# Nanobody side chains against a bacterial HTH cro/C1-type protein

Target, a bacterial HTH cro/C1-type domain-containing protein: MTKSADFLQQILLLGKEQELTQITLAQRAGITPEALSRAKKGGDMRLSTLNALAHVVGLKLSLVPDAPLREKIDSGRLFE

Starting nanobody (VHH): QVQLVESGGGLVQAGGSLRLSCAASGSISSLNTTGWYRQAPGKQRELVAVIDRSGGTMYADSVEGRSTISSDNAKNTVYLQLSSLKPEDTAVYYCNARKFDYSDDDGVDDYWGQGTQVTVSS

Modelled complex:
């Protein structure tokens, strides 16, 4: 299970700051509003879909999807 | 409560590089993301870069390829390395940290630093 939920929340916040409805955000990312709603509640989301959502709000995702968390401790641990 | 203190800003020539630091203290183990925003005079604050607990990163299109966000857990510090700086990068840069409440669609705790000025001269 990825930590894509945190980035989804960041994307949703940025969309709100840009005055996009979540329906419009989903449509521009090529997913249904229902699929977005399921992802907000912890449902699975493909990285390509997450990247499409990021693109709508002007972000580019640089996630390394298969890297083990332990190997990313120096770059992946934010705070303790 | 979380406290964020930025440093590393200053005056730099166009084409130059600068590293901003954000030292965090307090209840920092619960944070979901840390990132940088910037605000130029007369403009809205915009996201620059964000890093999550797993090391995933996102960058604004305006700085993609010219910035790197990273963390140093031993120092509780997040860095933003800026390179190939342009006059339009001139802004106050703010460290931001967020804690998300996933049981509530609008549940977010925001924490902000006081900002550090970056000025890029041509």
């Amino acid at each position: 299970m990825t930590k894509s939920a945190d980035f989804l929340q960041q994307i949703l916040l940025l969309g709100k700051e840009q005055e996009l409805t979540q329906i419009t955000l989903a449509q521009r990312a090529g997913i249904t509003p229902e699929a977005l709603s399921r992802a907000k509640k912890g449902g699975d989301m493909r990285l390509s879909t997450l990247n499409a959502l990021a693109h709508v709000v002007g972000l580019k995702l640089s996630l390394v999807p298969d890297a083990p968390l332990r190997e990313k401790i120096d770059s992946g641990r934010l705070f303790e | 409560q979380v406290q964020l203190v930025e440093s590393g800003g200053g005056l730099v020539q166009a084409g130059g590089s600068l590293r901003l630091s954000c030292a965090a203290s307090g209840s920092i183990s619960s944070l979901n993301t840390t990132g940088w925003y910037r605000q130029a005079p007369g403009k809205q604050r915009e996201l620059v870069a964000v890093i999550d607990r797993s090391g995933g990163t996102m960058y604004a299109d305006s700085v993609e390829g010219r910035s790197t966000i990273s963390s140093d857990n031993a120092k509780n510090t997040v860095y933003l390395q800026l390179s190939s700086l342009k006059p339009e990068d001139t802004a106050v840069y703010y460290c931001n940290a967020r804690k998300f409440d996933y049981s509530d669609d609008d549940g977010v705790d925001d924490y902000w630093g006081q900002g550090t000025q970056v000025t890029v001269s041509s």

The binder begins against the target's N-terminal helix, around D6, F7, Q10 and L13, and a loop running from G58 to S62. Numbering is sequential along each chain, with no antibody scheme.

None of these binders has been made or tested, and all structures and binding effects are computed. Each variant is compared with the reference, the best design so far, which is kept unless a variant improves on it.

## 1. T33N

Q: If you try T33N in the binder, what predicted effect on binding would you anticipate?

A: A decline. In CDR1, T33 only grazes target D6 and Q10, and the variant has no reliable pose. Such faint contacts leave the loss unexplained.

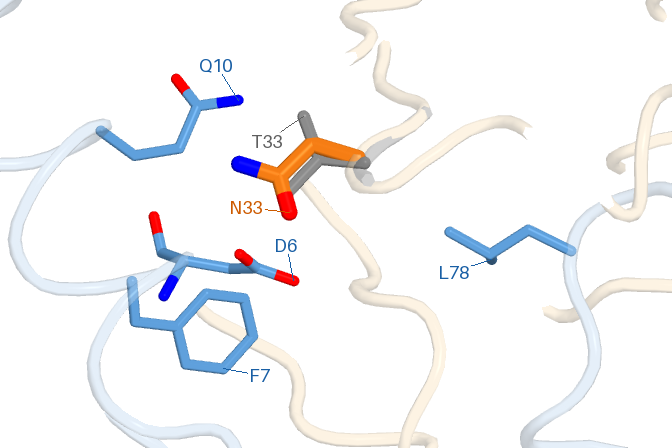
T33N, laid onto the earlier pose near target D6, F7, Q10 and L78, with the old side chain gray, the new one orange and target residues blue. Here and below, any dashes link polar atoms that lie close in one sampled model; the text goes by what most predictions agree on, which may be fewer bonds.

## 2. S30R and T33N

Q: Would S30R with T33N be expected to disrupt binding?

A: Yes, severely. CDR1's S30 has no lasting target contact, and the variant cannot be placed with confidence. The drop exceeds that of T33N alone, suggesting that the long, charged arginine adds a cost.

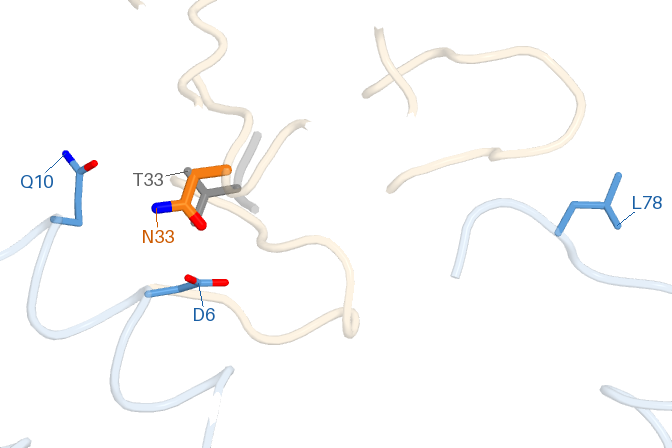
T33N beside target D6, Q10 and L78.

## 3. S54D and T57A

Q: How is binding expected to compare with the reference after S54D and T57A?

A: It is likely much impaired. In CDR2, S54 rests against target K3, while T57 pairs backbone to backbone with target S62. Aspartate might seem suited to a nearby lysine, but no dependable pose emerges, and this variant cannot separate the replacements.

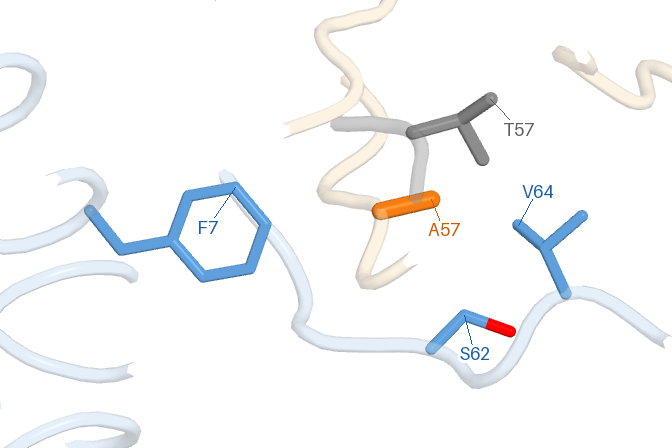
T57A with target F7, S62 and V64.

## 4. I28M and R98S

Q: Rate I28M with R98S for predicted binding: helps, hurts, or neutral?

A: Hurts, badly. CDR1's I28 makes no consistent contact, whereas CDR3's R98 hydrogen-bonds to target Q10 and lies against L13. Serine is probably too short for either role, though the pose is uncertain and I28M may contribute.

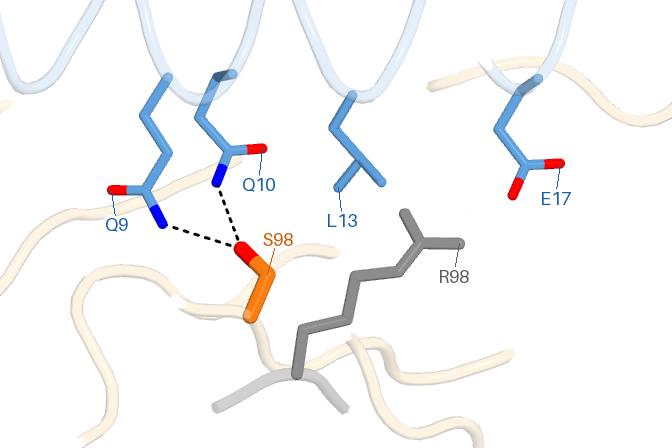
R98S near target Q9, Q10, L13 and E17.

## 5. F100Y

Q: If we make F100Y, do we lose predicted affinity?

A: Yes, it falls. CDR3's F100 lies along the target helix against D6, Q9, Q10 and L13. Tyrosine adds only a hydroxyl, yet leaves no trustworthy pose. The site may lack room or a partner for that polar group.

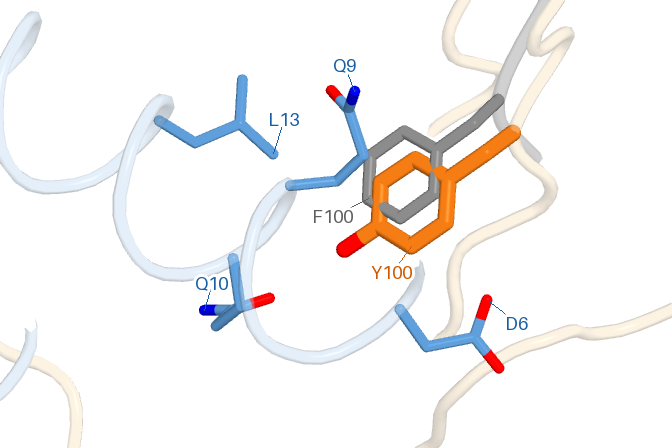
F100Y alongside target D6, Q9, Q10 and L13.

## 6. S54T and D105L

Q: What would you anticipate for modelled binding with S54T and D105L?

A: A steep decline. Binder S54 touches target K3, and CDR3's D105 forms a salt bridge with target K40. Leucine cannot keep that charge pairing, a plausible cause, but both positions change and the pose is unresolved.

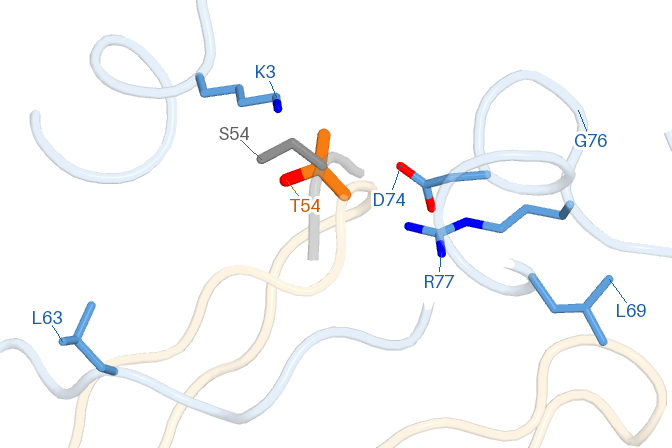
S54T with target K3, L63, L69, D74, G76 and R77.

## 7. I28V and I51V

Q: Would I28V with I51V disrupt predicted binding?

A: No, it looks undisturbed. Neither isoleucine has a stable target contact. Afterwards, V28 in CDR1 meets target F79, V51 in CDR2 brushes F7 and L78, and framework Y37 reaches target L14. These hydrophobic contacts bring no clear gain, so the reference stands.

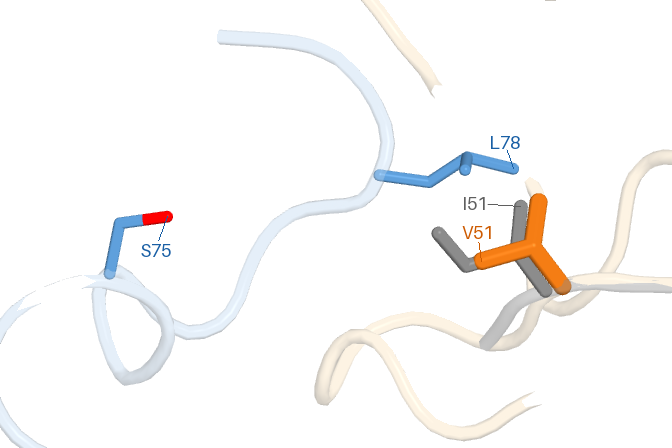
I51V near target S75 and L78.

## 8. L31F and Y102E

Q: Relative to the reference, what binding outcome is expected from L31F and Y102E?

A: Likely impaired. CDR1's L31 has no regular contact, but CDR3's Y102 lies against target A5, D6 and Q9 and hydrogen-bonds to A5 and D6. Glutamate removes the ring and may repel D6. With no reliable pose and L31F also present, that remains an inference.

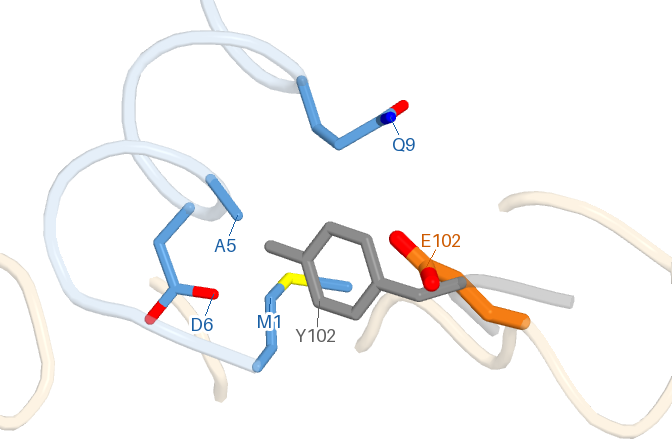
Y102E beside target M1, A5, D6 and Q9.

## 9. T34I and T57A

Q: Does T34I with T57A help, hurt, or leave predicted binding alone?

A: It helps, and both replacements enter the reference. CDR1's T34 has no steady contact, while I34 nestles against target L78. Binder I28 and N73 also reach L78, and binder R53 meets F79, suggesting that the target's hydrophobic tail offers useful surface.

A57 keeps the backbone bond to target S62, which needs no particular side chain. Neither replacement earns sole credit, but S54D now looks the likelier problem in variant 3.

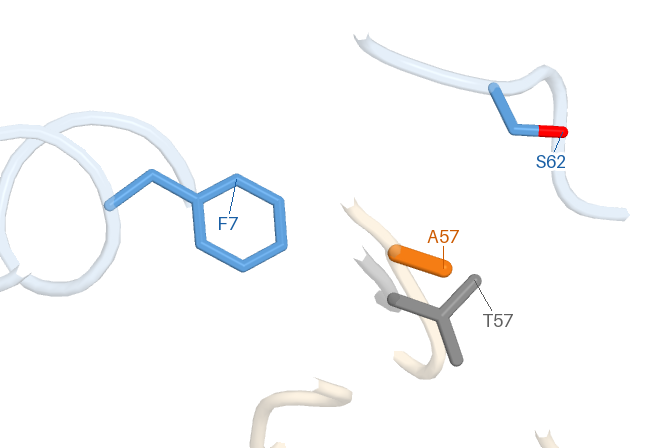
T57A next to target F7 and S62.

## 10. A57T and Y102S

Q: If we make A57T and Y102S, does computed affinity drop?

A: Yes, sharply. The restored T57 keeps its backbone pairing with target S62 and adds hydrogen bonding there. S102, however, loses the tyrosine's hold on target A5, D6 and Q9. That loss probably matters more, although the pair also undoes part of the preceding variant.

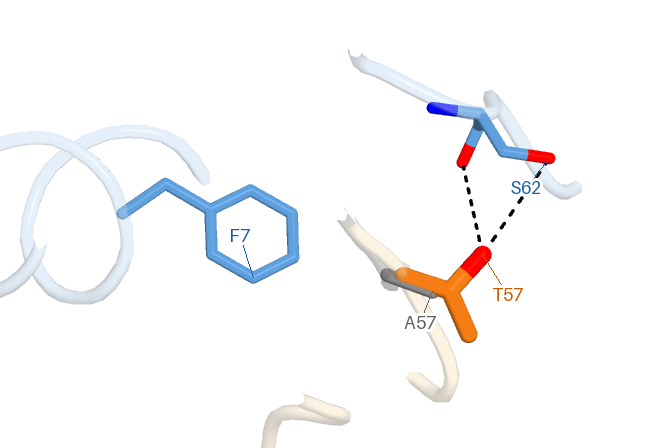
A57T next to target F7 and S62.

## 11. A57Y and R98Y

Q: If you try A57Y with R98Y, what do you anticipate for predicted binding?

A: A large decline. In the reference, A57 pairs with the target's S62 backbone and R98 engages target Q10 and L13. The variant has no credible pose. Either ring could crowd the interface, and position 98 also loses its positive charge.

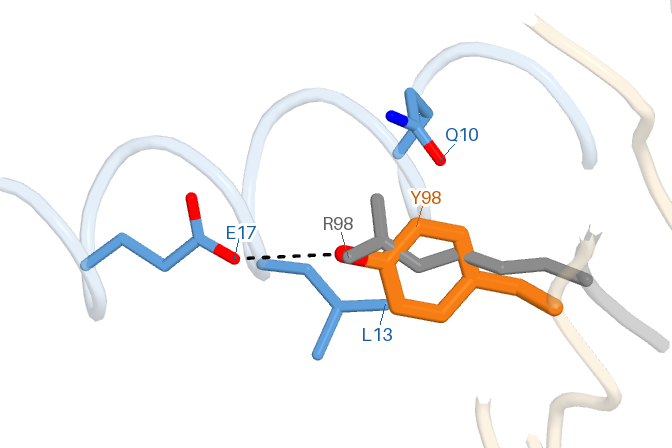
R98Y near target Q10, L13 and E17.

## 12. G56P

Q: Is G56P predicted to disrupt binding?

A: Yes, it weakens it. CDR2's G56 skims target F7 and V64. Proline presses on F7, while binder I51 gains contact with target F79 and binder D52 with target D6. Added contact is evidently not enough. Proline's constrained backbone and missing amide hydrogen may suit this turn poorly.

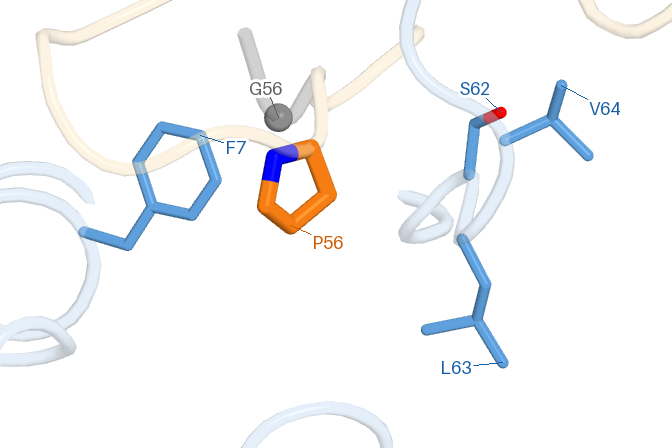
G56P with target F7, S62, L63 and V64.

## 13. D52G

Q: Report the expected binding outcome of D52G relative to the reference.

A: Likely improved, so G52 is carried forward. CDR2's D52 sits against target F7, whereas glycine only lightly touches F7 and F79. Removing the side chain may relieve crowding and spare a charge from lying beside a hydrophobic ring and the target's acidic D6.

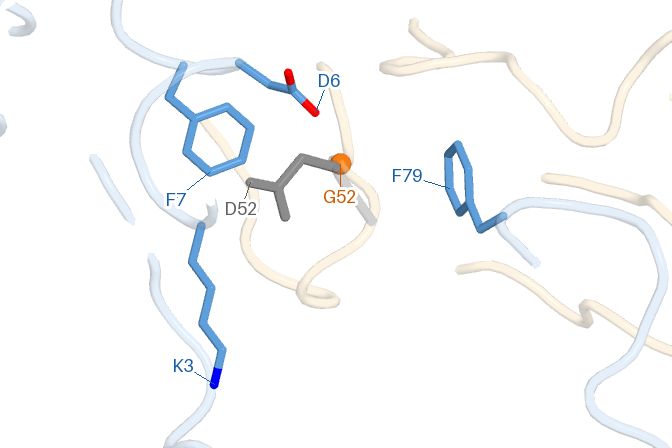
D52G among target K3, D6, F7 and F79.

## 14. F100L

Q: Rate F100L for modelled binding: helps, hurts, or neutral?

A: Hurts, greatly. Binder F100 covers target D6, Q9 and L13. Leucine keeps D6 and Q9 but misses L13, and a new backbone hydrogen bond from binder R53 to target D6 does not compensate. Taken with F100Y, this suggests a need for a broad, wholly nonpolar ring.

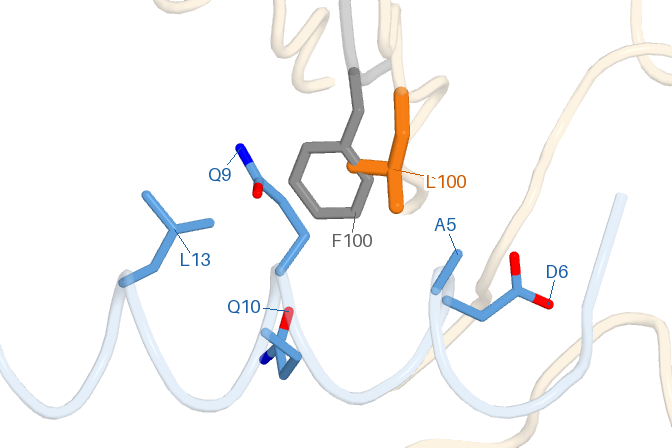
F100L along target A5, D6, Q9, Q10 and L13.

## 15. S54T

Q: If we make S54T alone, do we lose predicted affinity?

A: No, it stays about level, and the reference is unchanged. Binder S54 now just grazes target K3, and threonine's extra methyl brings closer contact without a clear benefit. This tolerance points toward D105L as the trouble in variant 6, though the background differs.

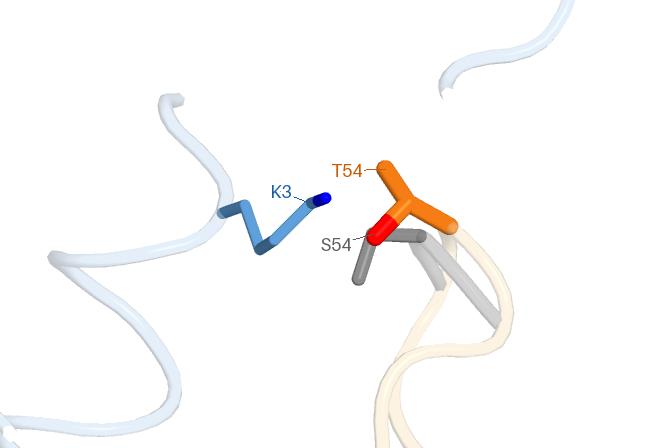
S54T beside target K3.

## 16. S54T and R98K

Q: What predicted binding outcome would you anticipate from S54T with R98K?

A: An improvement, and both join the reference. T54 again leans on target K3. K98 gives up arginine's hydrogen bond to target Q10 but lies against Q10 and L13, while binder T33 now hydrogen-bonds to Q10.

Since S54T alone is neutral, R98K appears responsible, at least alongside T54. Lysine keeps length and charge, and its slimmer tip may give T33 access to Q10.

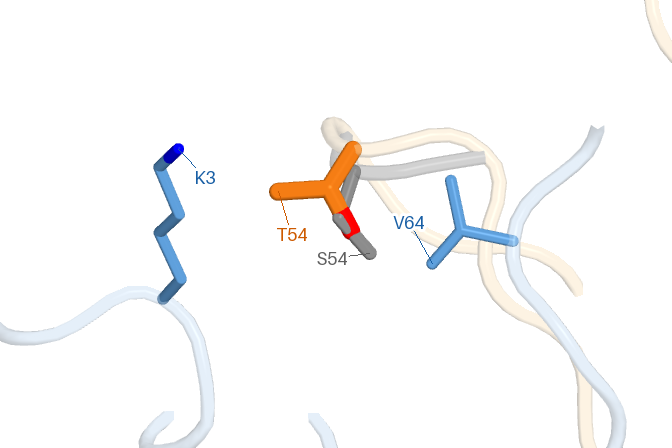
S54T near target K3 and V64.

## 17. G56K and Y59Q

Q: Would G56K with Y59Q be expected to disrupt binding?

A: Yes, heavily. Where G56 barely reaches target F7 and V64, K56 lies against F7 and L63. CDR2's Q59 keeps the backbone pairing with target K60 but loses the tyrosine's contact with S62. Binder T33 loses its bond to target Q10, although binder G55 and D105 gain backbone bonds to target V64 and Q9, respectively. A charge among hydrophobic residues or the missing ring could each be costly.

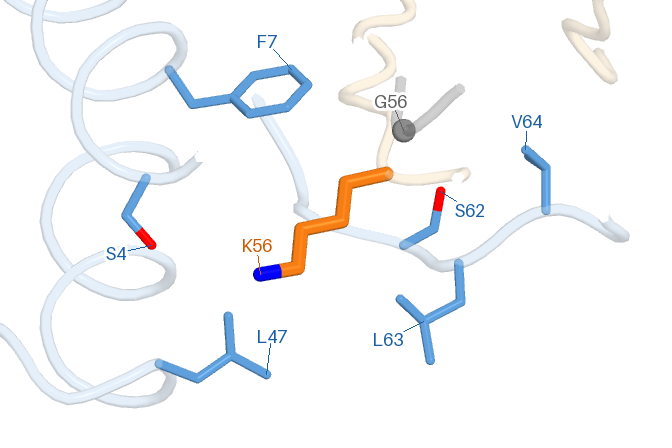
G56K with target S4, F7, L47, S62, L63 and V64.

## 18. G56A

Q: How should predicted binding with G56A compare with the reference?

A: It is likely improved, and A56 is retained. In place of glycine's faint contact with target F7 and V64, alanine fits against D6 and F7, and its backbone hydrogen-bonds to target Q10. A methyl seems to fill space without proline's constraint or lysine's bulk and charge.

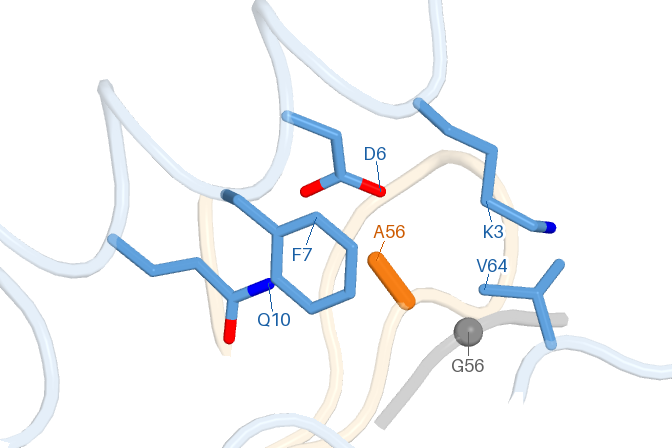
G56A among target K3, D6, F7, Q10 and V64.

## 19. G52N

Q: For predicted binding, is G52N helpful, harmful, or neutral?

A: Very harmful. The backbone of G52 now hydrogen-bonds to target Q10. Asparagine instead bonds to the target's K3 backbone and presses on D6 and F7, and the pose shifts.

Binder N32 exchanges target Q9 and L13 for D6, and binder T33 no longer rests on Q10. New bonds from binder Y37 to target Q10 and binder D61 to target G58 do not make up for this. Since neutral asparagine and charged aspartate both trail glycine, size is probably the main issue.

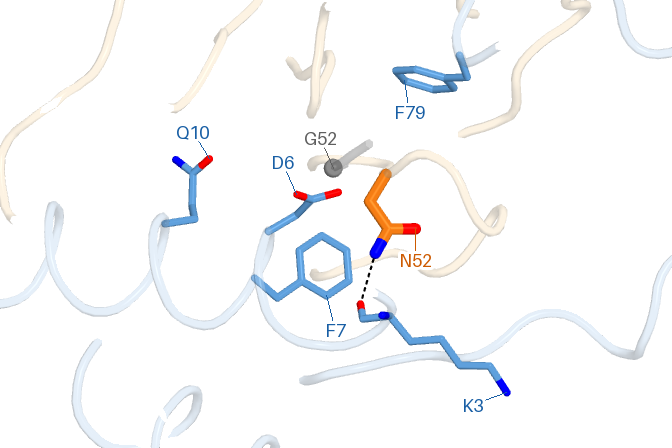
G52N among target K3, D6, F7, Q10 and F79.

## What this target wants from a binder

The best design is variant 18, carrying T34I, D52G, S54T, G56A, T57A and R98K. Its modelled interface is confident, and it is predicted to bind far better than the start.

Final sequence: QVQLVESGGGLVQAGGSLRLSCAASGSISSLNTIGWYRQAPGKQRELVAVIGRTGAAMYADSVEGRSTISSDNAKNTVYLQLSSLKPEDTAVYYCNAKKFDYSDDDGVDDYWGQGTQVTVSS

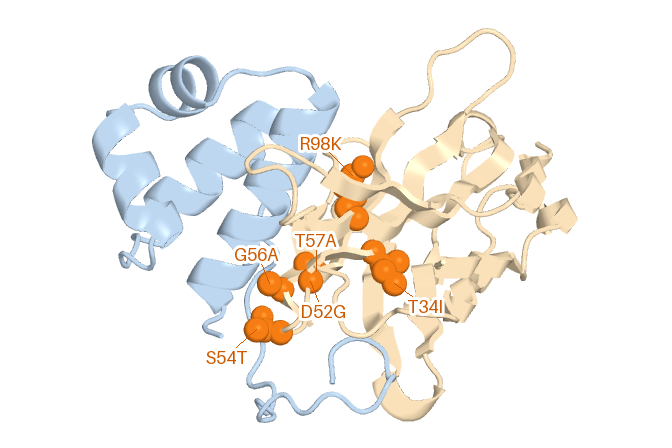
The whole final complex, with the target pale blue, the binder pale orange and side chains that differ from the start as orange spheres.

Along the target helix, the predictions favor small CDR2 residues, G52 and A56, whose backbones reach target Q10, as does the side chain of binder T33. They also favor phenylalanine at binder position 100, covering target Q9, L12 and L13, and lysine at 98, lying on L13 and forming a salt bridge with E17.

At the target loop, binder A57 and Y59 pair with the backbone of S62 and K60. Between them, binder M58, never varied, fits against target F7, I11, L59 and L61. At the target's tail, hydrophobic binder I28 and I34 meet L78.

The predictions argue against asparagine at binder position 33, aspartate or asparagine at 52, proline at 56, and tyrosine or leucine at 100. Paired replacements also caution, less firmly, against aspartate at 54, lysine at 56, serine or tyrosine at 98, and giving up Y59, Y102 or D105, though the last two make no notable contact in the final model. Overall, they favor a close, uncrowded fit over simply adding contacts.